The binder covers a patch of target surface made of helices and adjoining loops, where nonpolar side chains lie among acidic and basic ones. The target is a helix-turn-helix domain-containing protein from Hyphomicrobiales, possibly a single domain of it, and the binder is a nanobody. Every structure and binding outcome here is a prediction, with no measured affinity behind it.

Target sequence: MKPVPMLPDEIIRIKEAAFRAGVCVRTIRRWNQVHAIGRQSGAGAPLQISAIALEMVMEGDIAALERLRLNDRMHPDVRRYIDRVGVPL

Starting nanobody: QVQLQESGGGLVQAGGSLRLSCAASGRTASLYRRGWFRQAPGKEREFVATVGWRSGYIVYADFVKGRFTLSRDNAKNMVYLQMNSLKPEDTAVYYCGAARPGKEMIDPDEVDYWGQGTQVTVSS

Folding the sequences together gives this model.
């Protein structure tokens, strides 16, 4: 499964993701294993997580997540999450 | 502790309408999906409609076909089901359900909290 595409302003670190979701870091790692909501930019780099994909997973919106994975950011089902996170398109 | 309380059920003739309400109380901050399931006598509990509490993302079961409309009022901690064009096969106990983060809540096994249910009876 390909990682979701991410723009710089929507990238968050794993501790911030756990804080936003109200779950432990282990749950964020499990969600990443299942949904590929994060990436590493190189060996030893911290996990980069899409704040947009995180919101989708928190609500179980897998259809919107797959649209985001295809970089379909203008679709209304994706836009509602982008707007909620408050980042540029 | 979370409590869900349904209301609005009753007896209605085919073609009629009912509006179900579900009030959530207690520690509701972690309830990220809320919605409705139903169970006819002798059948398994089945998904009707659910909404993402933060996003407003709604999923409907195929049998709904535009006849039911789910809505929410975040400030009042309420979710509603407007049921129009009711048919005798819609007769069931309707249950409010809610789930913690990470679930779409279209399978009864994904529901973390249930209400007591409200009877809907549609006569022909």
């Amino acid at each position: 499964m390909k990682p979701v595409p991410m723009l710089p302003d929507e990238i968050i670190r794993i501790k911030e993701a756990a804080f936003r979701a109200g779950v432990c870091v282990r749950t964020i790692r499990r969600w990443n294993q299942v949904h590929a909501i994060g990436r590493q930019s190189g060996a030893g780099a911290p996990l980069q997580i899409s704040a947009i994909a995180l919101e989708m997973v928190m609500e179980g919106d897998i259809a919107a997540l797959e649209r985001l994975r295809l970089n379909d950011r203008m679709h209304p089902d994706v836009r509602r999450y982008i707007d909620r996170v408050g980042v540029p398109l | 502790q979370v409590q869900l309380q349904e209301s609005g059920g009753g007896l209605v003739q085919a073609g009629g309408s009912l509006r179900l309400s579900c009030a959530a109380s207690g520690r509701t901050a972690s309830l990220y999906r809320r919605g409705w399931f139903r169970q006819a006598p002798g059948k398994e509990r089945e998904f009707v409609a659910t909404v993402g509490w933060r996003s407003g993302y709604i999923v409907y079961a195929d049998f709904v076909k535009g006849r039911f409309t789910l809505s929410r009022d975040n400030a009042k901690n309420m979710v509603y089901l407007q049921m129009n064009s009711l048919k005798p096969e819609d007769t069931a106990v309707y249950y409010c359900g809610a789930a913690r983060p990470g679930k779409e809540m279209i399978d009864p096994d994904e529901v973390d909290y249930w209400g007591q249910g409200t009877q809907v009876t549609v006569s022909s």

Residues are numbered sequentially along each chain, without an antibody numbering scheme. All edits are in the binder, and each trial is compared with the running best. At first that is the starting design, which the model cannot place on the target with confidence.

What happens when R100→G removes a long, charged side chain from CDR3? Predicted binding is stronger, and this design becomes the running best. The nanobody now settles into a defined position, although G100 itself makes no lasting contact with the target. The benefit is probably indirect: glycine may give the loop room or freedom that arginine denies it.

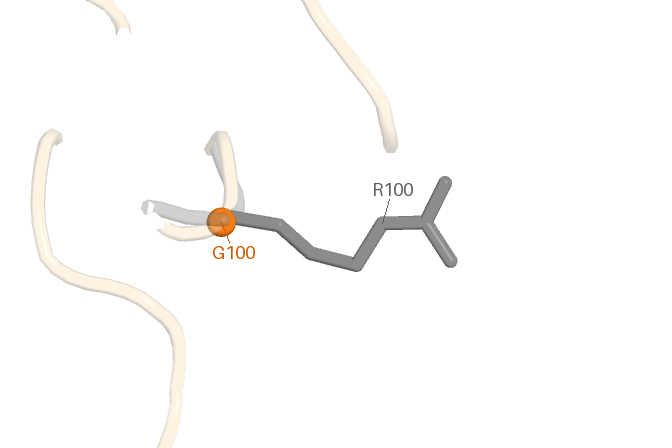
R100→G has no target residue near enough to draw; close-ups show the old side chain in gray, the new in orange and any target residues in blue. In every panel, a dashed line is a polar contact in that particular model; the text counts only contacts that most of the models share.

How does G100→P fare at the same position? The variant is far less likely to bind, by the model, and G100 stays. The glycine has no steady contact to lose, yet with proline the placement of the whole nanobody becomes uncertain. Since arginine has the same problem, the loop may need glycine's small size or backbone freedom here.

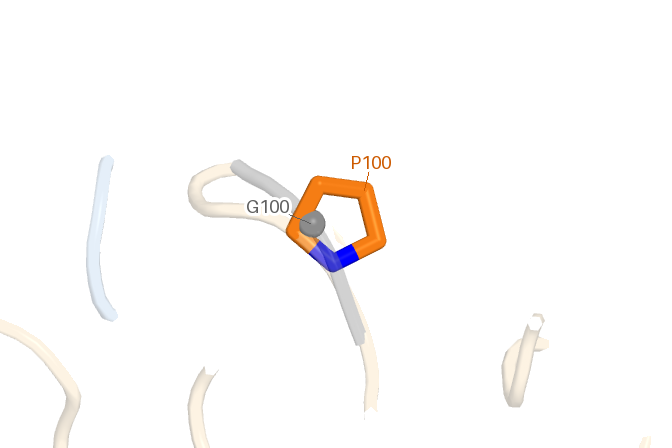
G100→P is laid onto the earlier design's pose, with no target residue close enough to appear.

What does G56→Q do in CDR2? It scores below the running best and is set aside. G56 only grazes the target's R80, and with glutamine the model finds no reliable arrangement of the two proteins. A long polar side chain may sit awkwardly in this part of the loop, though so faint a contact explains little.

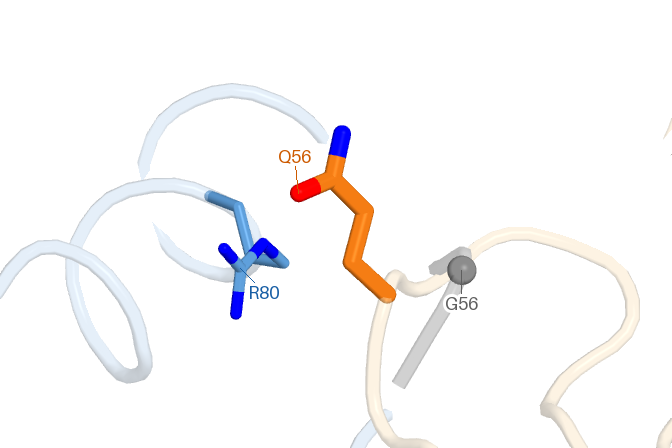
G56→Q is shown with the target's R80.

And G52→R, toward the start of that loop? Predicted binding is much weaker, so G52 is retained. The glycine lies in light contact with the target's E59. Arginine could in principle pair with that acid, but the variant has no dependable binding position. A likely reason is that there is too little space for so large a side chain.

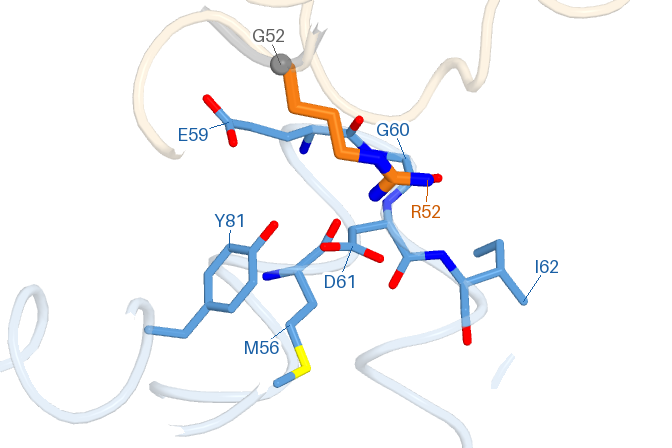
G52→R is laid onto the earlier design's pose, among the target's M56, E59, G60, D61, I62 and Y81.

What comes of putting a rigid ring into CDR2 with G56→P? Predicted binding is about the same, and the running best keeps G56. Proline rests against the target's R80, which glycine only brushes. The binder's S55 gains packing against the target's E59, and its Y57 against the target's G60 and A63. Meanwhile, hydrogen bonds to E59 are lost from the binder's W53 and R54 backbones and from S55. The added packing seems to offset the missing bonds.

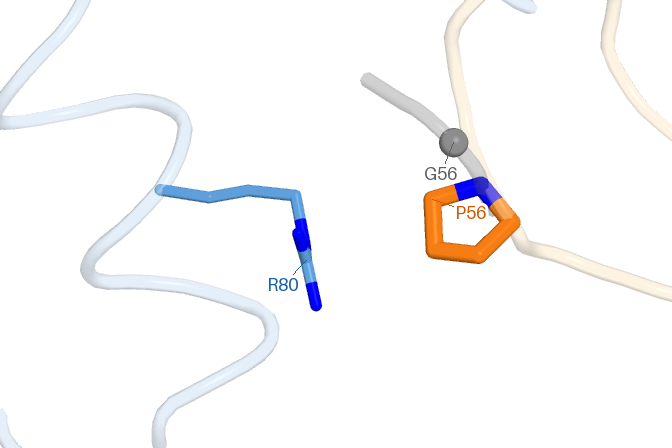
G56→P is shown beside the target's R80.

How does the design respond to P101→L in CDR3? It is expected to be a much weaker binder, and P101 remains. Proline sits against the target's nonpolar V23 and W31, whereas the leucine variant cannot be placed with confidence. Leucine is nonpolar too, so the compact shape of proline, or its restraint on the backbone, probably matters.

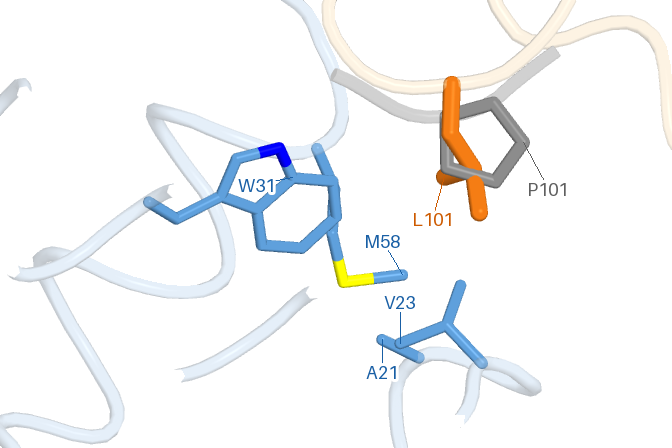
P101→L is shown with the target's A21, V23, W31 and M58.

What about G102→W, one residue along? This variant is less likely to bind, by the model, and is dropped. The backbone of G102 forms a hydrogen bond with the backbone of the target's M58. With tryptophan, no convincing complex emerges. Such a bond brings the main chains close together, which may leave little room for a side chain.

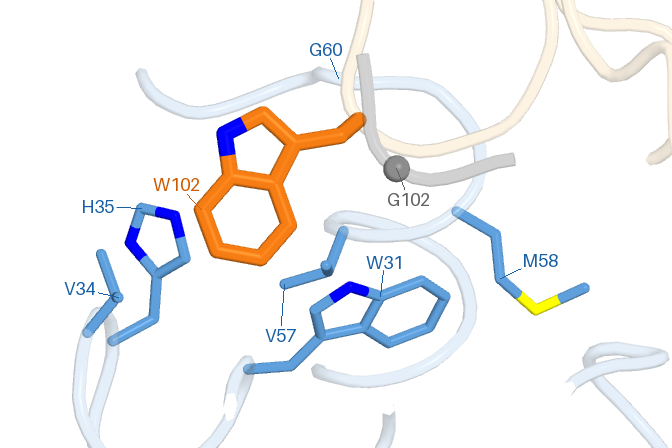
G102→W is shown among the target's W31, V34, H35, V57, M58 and G60.

What follows when Y32→K trades an aromatic ring for a charge in CDR1? Predicted binding is weaker, so Y32 stays. Tyrosine lies against the target's M58 and E59, while lysine leaves the nanobody's position unresolved. The broad ring presumably covers this surface better than a thin, flexible chain, even one whose charge complements E59.

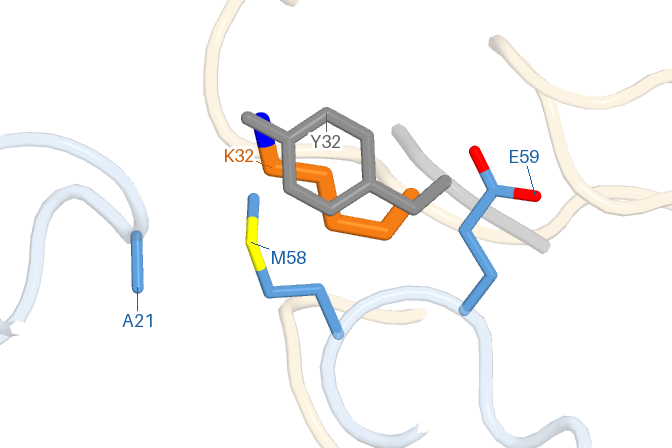
Y32→K is shown with the target's A21, M58 and E59.

What does S30→N, also in CDR1, change? The design scores far above the running best and takes its place, now carrying R100→G/S30→N. Neither serine nor asparagine holds a steady contact with the target. The difference appears nearby, where the binder's Y32 gains a hydrogen bond to the backbone of the target's A21. Asparagine may favor a loop shape that positions the tyrosine better.

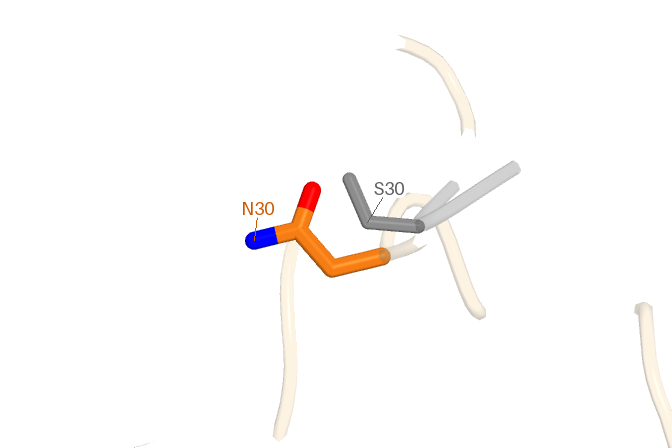
S30→N is shown alone, as no target residue lies close enough to be drawn.

Back in CDR3, what is the effect of P101→H? Predicted binding is far weaker, and proline is kept. Where proline fits snugly against the target's V23 and W31, histidine only skims these residues and M58. The binder also loses the packing of its R33 on the target's E59 and of its E104 on the target's G60. Together with the leucine result, this suggests that proline both fits the patch and helps seat the surrounding interface.

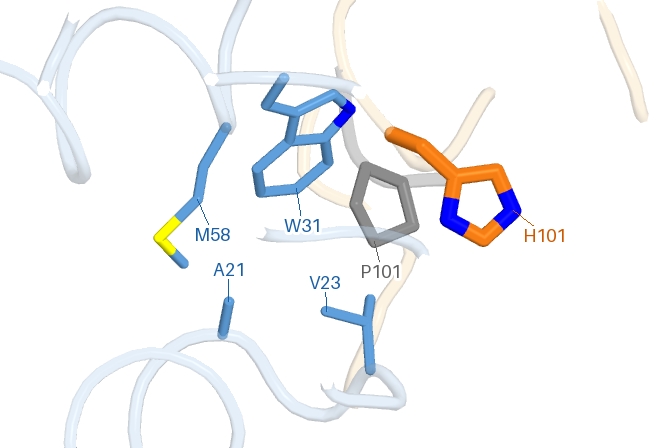
P101→H is shown with the target's A21, V23, W31 and M58.

How does S55→K play out in CDR2? The model makes this variant far less likely to bind, and it goes no further. S55 hydrogen bonds to the target's E59 through both backbone and side chain, and leans on the target's Y81. With lysine, the binding position becomes uncertain. Lysine lacks the short-reach hydroxyl, and its charge may be unwelcome near the target's R80 and R84.

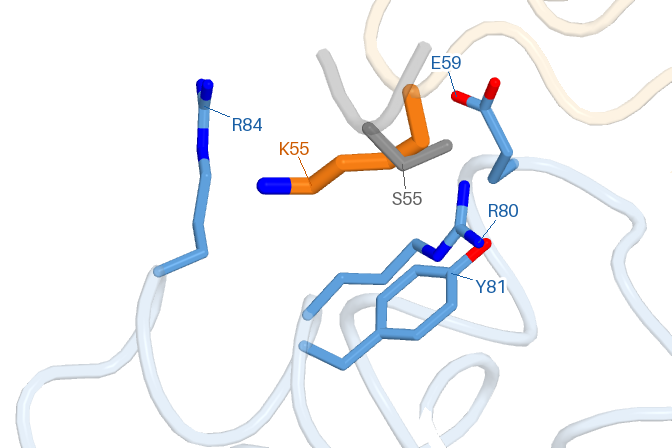
S55→K is shown with the target's E59, R80, Y81 and R84.

What if the edit there is S55→T? The result scores below the running best, so serine stays. Threonine keeps the hydrogen bonds to the target's E59 and the contact with Y81, and adds packing against E59 and the target's R80. These contacts do not account for the decline, though the extra methyl group could strain a tight site.

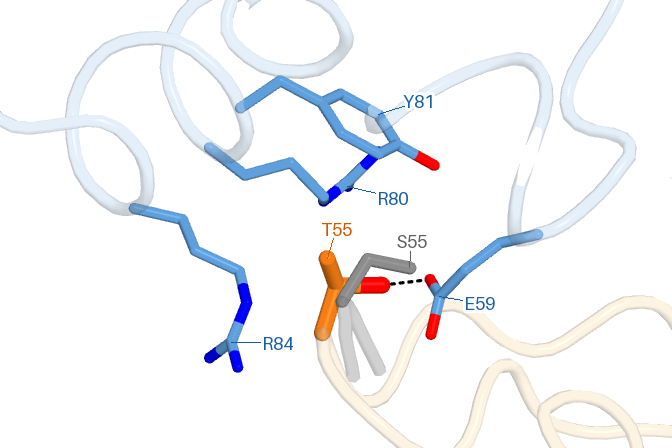
S55→T is shown among the target's E59, R80, Y81 and R84.

What does reversing a CDR2 charge with R54→D do? The variant is expected to be a far weaker binder and is discarded. R54 forms a salt bridge with the target's E55, packs against its M58 and R84, and makes backbone hydrogen bonds to its E59 and R84, though it also brings positive charge close to R84. Aspartate keeps the backbone bond to E59 and forms a salt bridge with R84, but gives up the rest and puts negative charge beside E59.

Elsewhere, the binder's E104 gains contact with the target's I62, while its Y32 loses the bond to the target's A21 and its P101 leaves the target's V23. Repulsion from E59 and the lost packing plausibly outweigh the new ion pair.

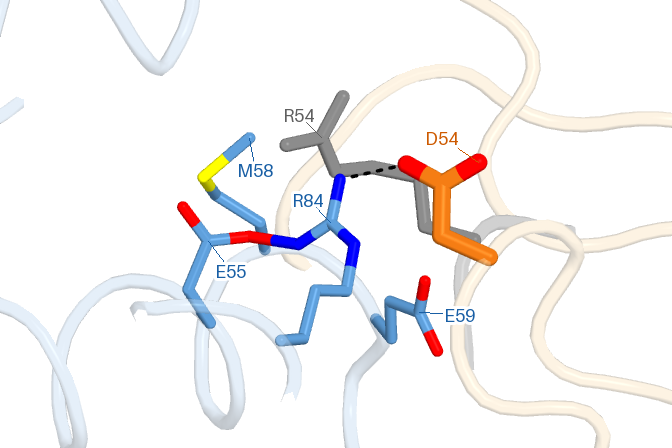
R54→D is shown with the target's E55, M58, E59 and R84.

Where does S55→R leave the design? Predicted binding is much weaker, and S55 is again retained. In place of serine's hydrogen bonds to the target's E59 and its contact with Y81, there is no trustworthy complex to inspect. With lysine and threonine also scoring lower, the simplest reading is that this site suits a very small hydrogen-bonding side chain.

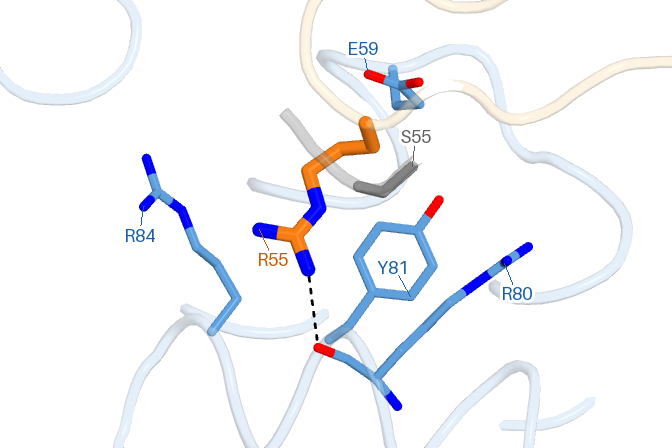
S55→R is shown with the target's E59, R80, Y81 and R84.

How does CDR3 take G102→V? It scores far below the running best, which keeps its glycine. Valine preserves the main-chain hydrogen bond to the target's M58, adds one to V57 and packs against the target's W31. However, the binder's P101 loses contact with the target's V23. As tryptophan also scores lower, a side chain here may disturb the fit of the loop, although the contacts alone hardly explain so large a drop.

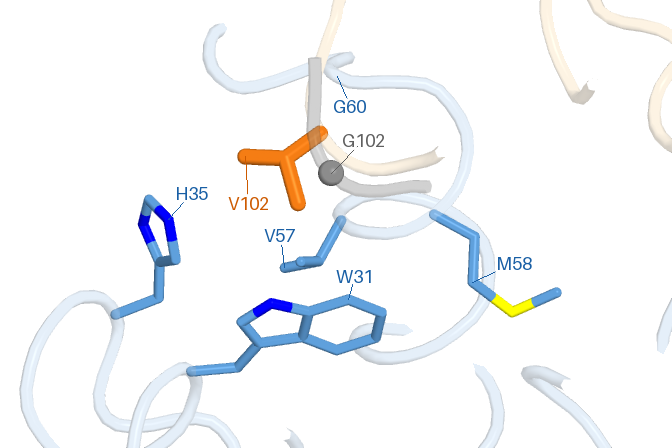
G102→V is shown among the target's W31, H35, V57, M58 and G60.

What happens with an aromatic ring in CDR2, through R54→Y? The design is much less likely to bind, by the model, and the edit is not kept. Arginine reaches the target's E55 and lies along its M58 and R84, but with tyrosine the model cannot settle on a binding position. A broad, rigid ring may fit this space less easily than a nonaromatic chain.

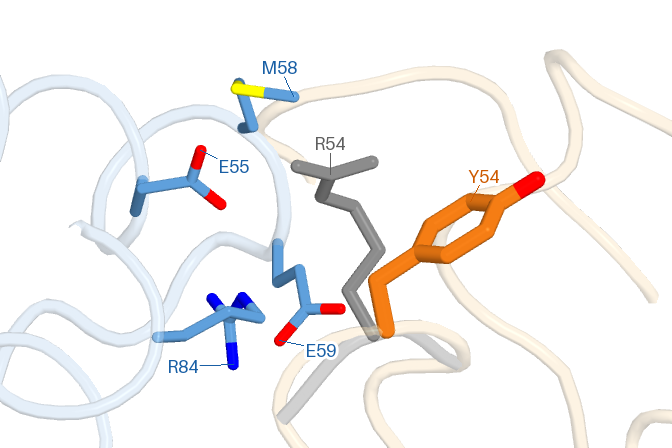
R54→Y is laid onto the earlier design's pose, beside the target's E55, M58, E59 and R84.

What does E104→H bring to CDR3? Predicted binding is weaker, so E104 remains. Glutamate and histidine both rest against the target's G60, and the contacts leave the difference unexplained. The acid might help to shape the binder's own loop, but that is conjecture.

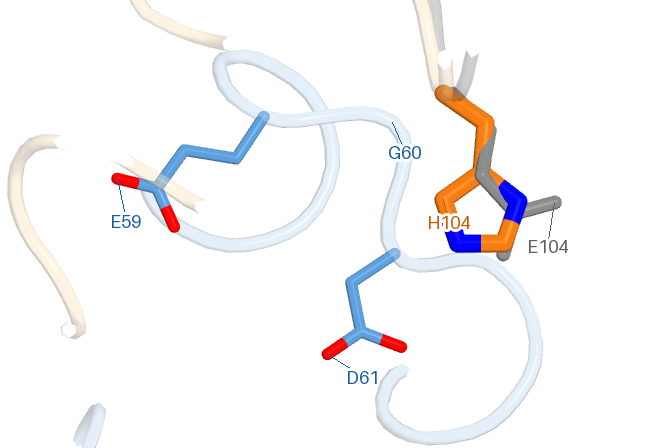
E104→H is shown with the target's E59, G60 and D61.

And K103→T, just before it in the loop? The variant is expected to be a weaker binder and is left behind. K103 lightly touches the target's V57, M58, E59 and G60. With threonine, the nanobody adopts a different pose, in which T103 meets the target's R30. Lysine may help to favor the earlier arrangement despite its faint contacts.

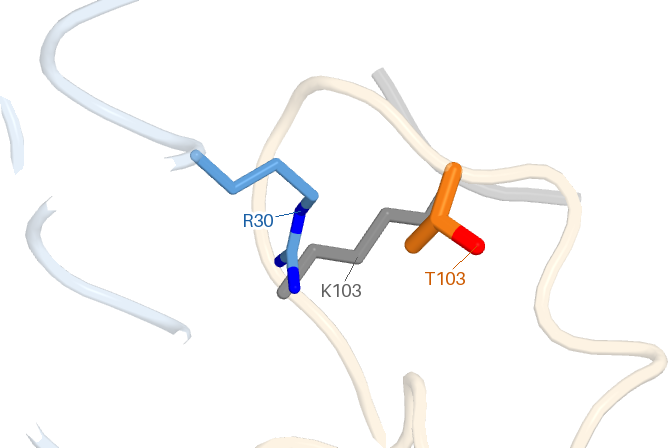
K103→T is shown with the target's R30, the old binder being laid onto the new pose.

What results from placing a nonpolar chain in CDR2 with R54→L? Predicted binding is stronger, and this becomes the running best. Leucine keeps the backbone hydrogen bond to the target's E59 and still packs against its R84. Gone are the salt bridge to the target's E55, the contact with M58 and the backbone bond to R84, but so is the like charge beside R84. The binder's Y32 also gains packing against the target's A21. Leucine probably suits this site because it fills the space without aspartate's or arginine's repulsion, or tyrosine's rigid bulk.

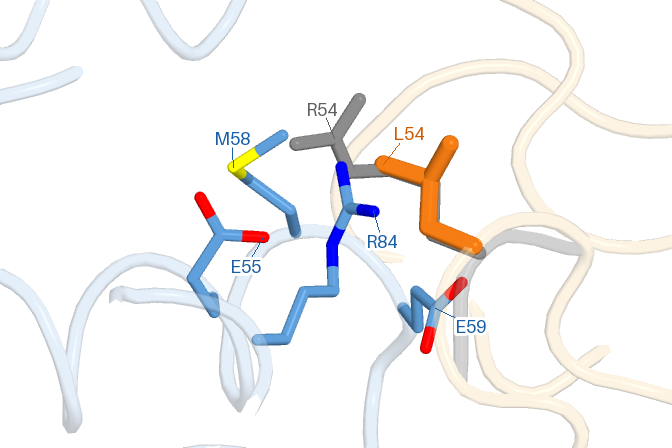
R54→L is shown with the target's E55, M58, E59 and R84.

The best design overall carries R100→G/S30→N/R54→L. It is far more likely to bind than the starting nanobody, by the model, although confidence in its interface is only moderate.

Final nanobody: QVQLQESGGGLVQAGGSLRLSCAASGRTANLYRRGWFRQAPGKEREFVATVGWLSGYIVYADFVKGRFTLSRDNAKNMVYLQMNSLKPEDTAVYYCGAAGPGKEMIDPDEVDYWGQGTQVTVSS

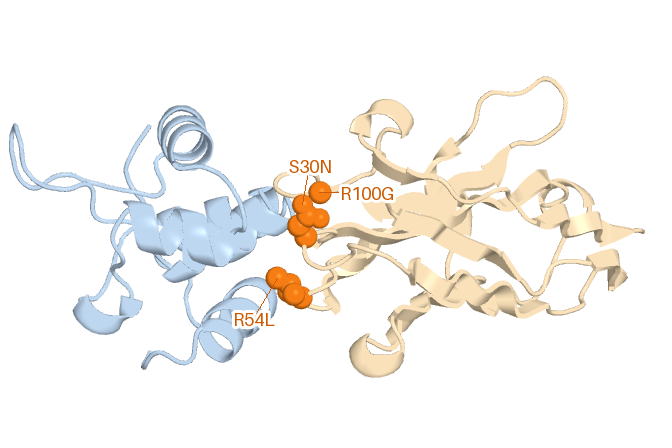
The whole final complex has the target in pale blue, the binder in pale orange and the side chains that differ from the start as orange spheres.

Against this target, the predictions favor a binder that gathers closely around the target's M58 and E59. In CDR2, the backbones of W53, L54 and S55 hydrogen bond to E59, as does the small hydroxyl side chain of S55. Position 54 does best with leucine, uncharged and lying against the target's R84, while the binder's Y57 rests on the target's D61 and R80. In CDR1, the favored residue at 32 is tyrosine, which covers the target's A21, M58 and E59 and bonds to the A21 backbone, with the binder's R33 also against E59.

In CDR3, the predictions favor proline at 101 against the target's V23 and W31, and glycine at 102 for the main-chain bond to M58, followed by the binder's K103 and E104. Positions without steady contact matter too: glycine at 100 and asparagine at 30 probably work by shaping their loops.

The predictions argue against added bulk at binder positions 52, 55 and 102, glutamine at 56, and aspartate or tyrosine at 54. They also discourage adding a positive charge simply because the target's E59 is near, since doing so at 32, 52 or 55 weakens predicted binding. On this surface, a close fit appears to count for more than an extra contact or salt bridge.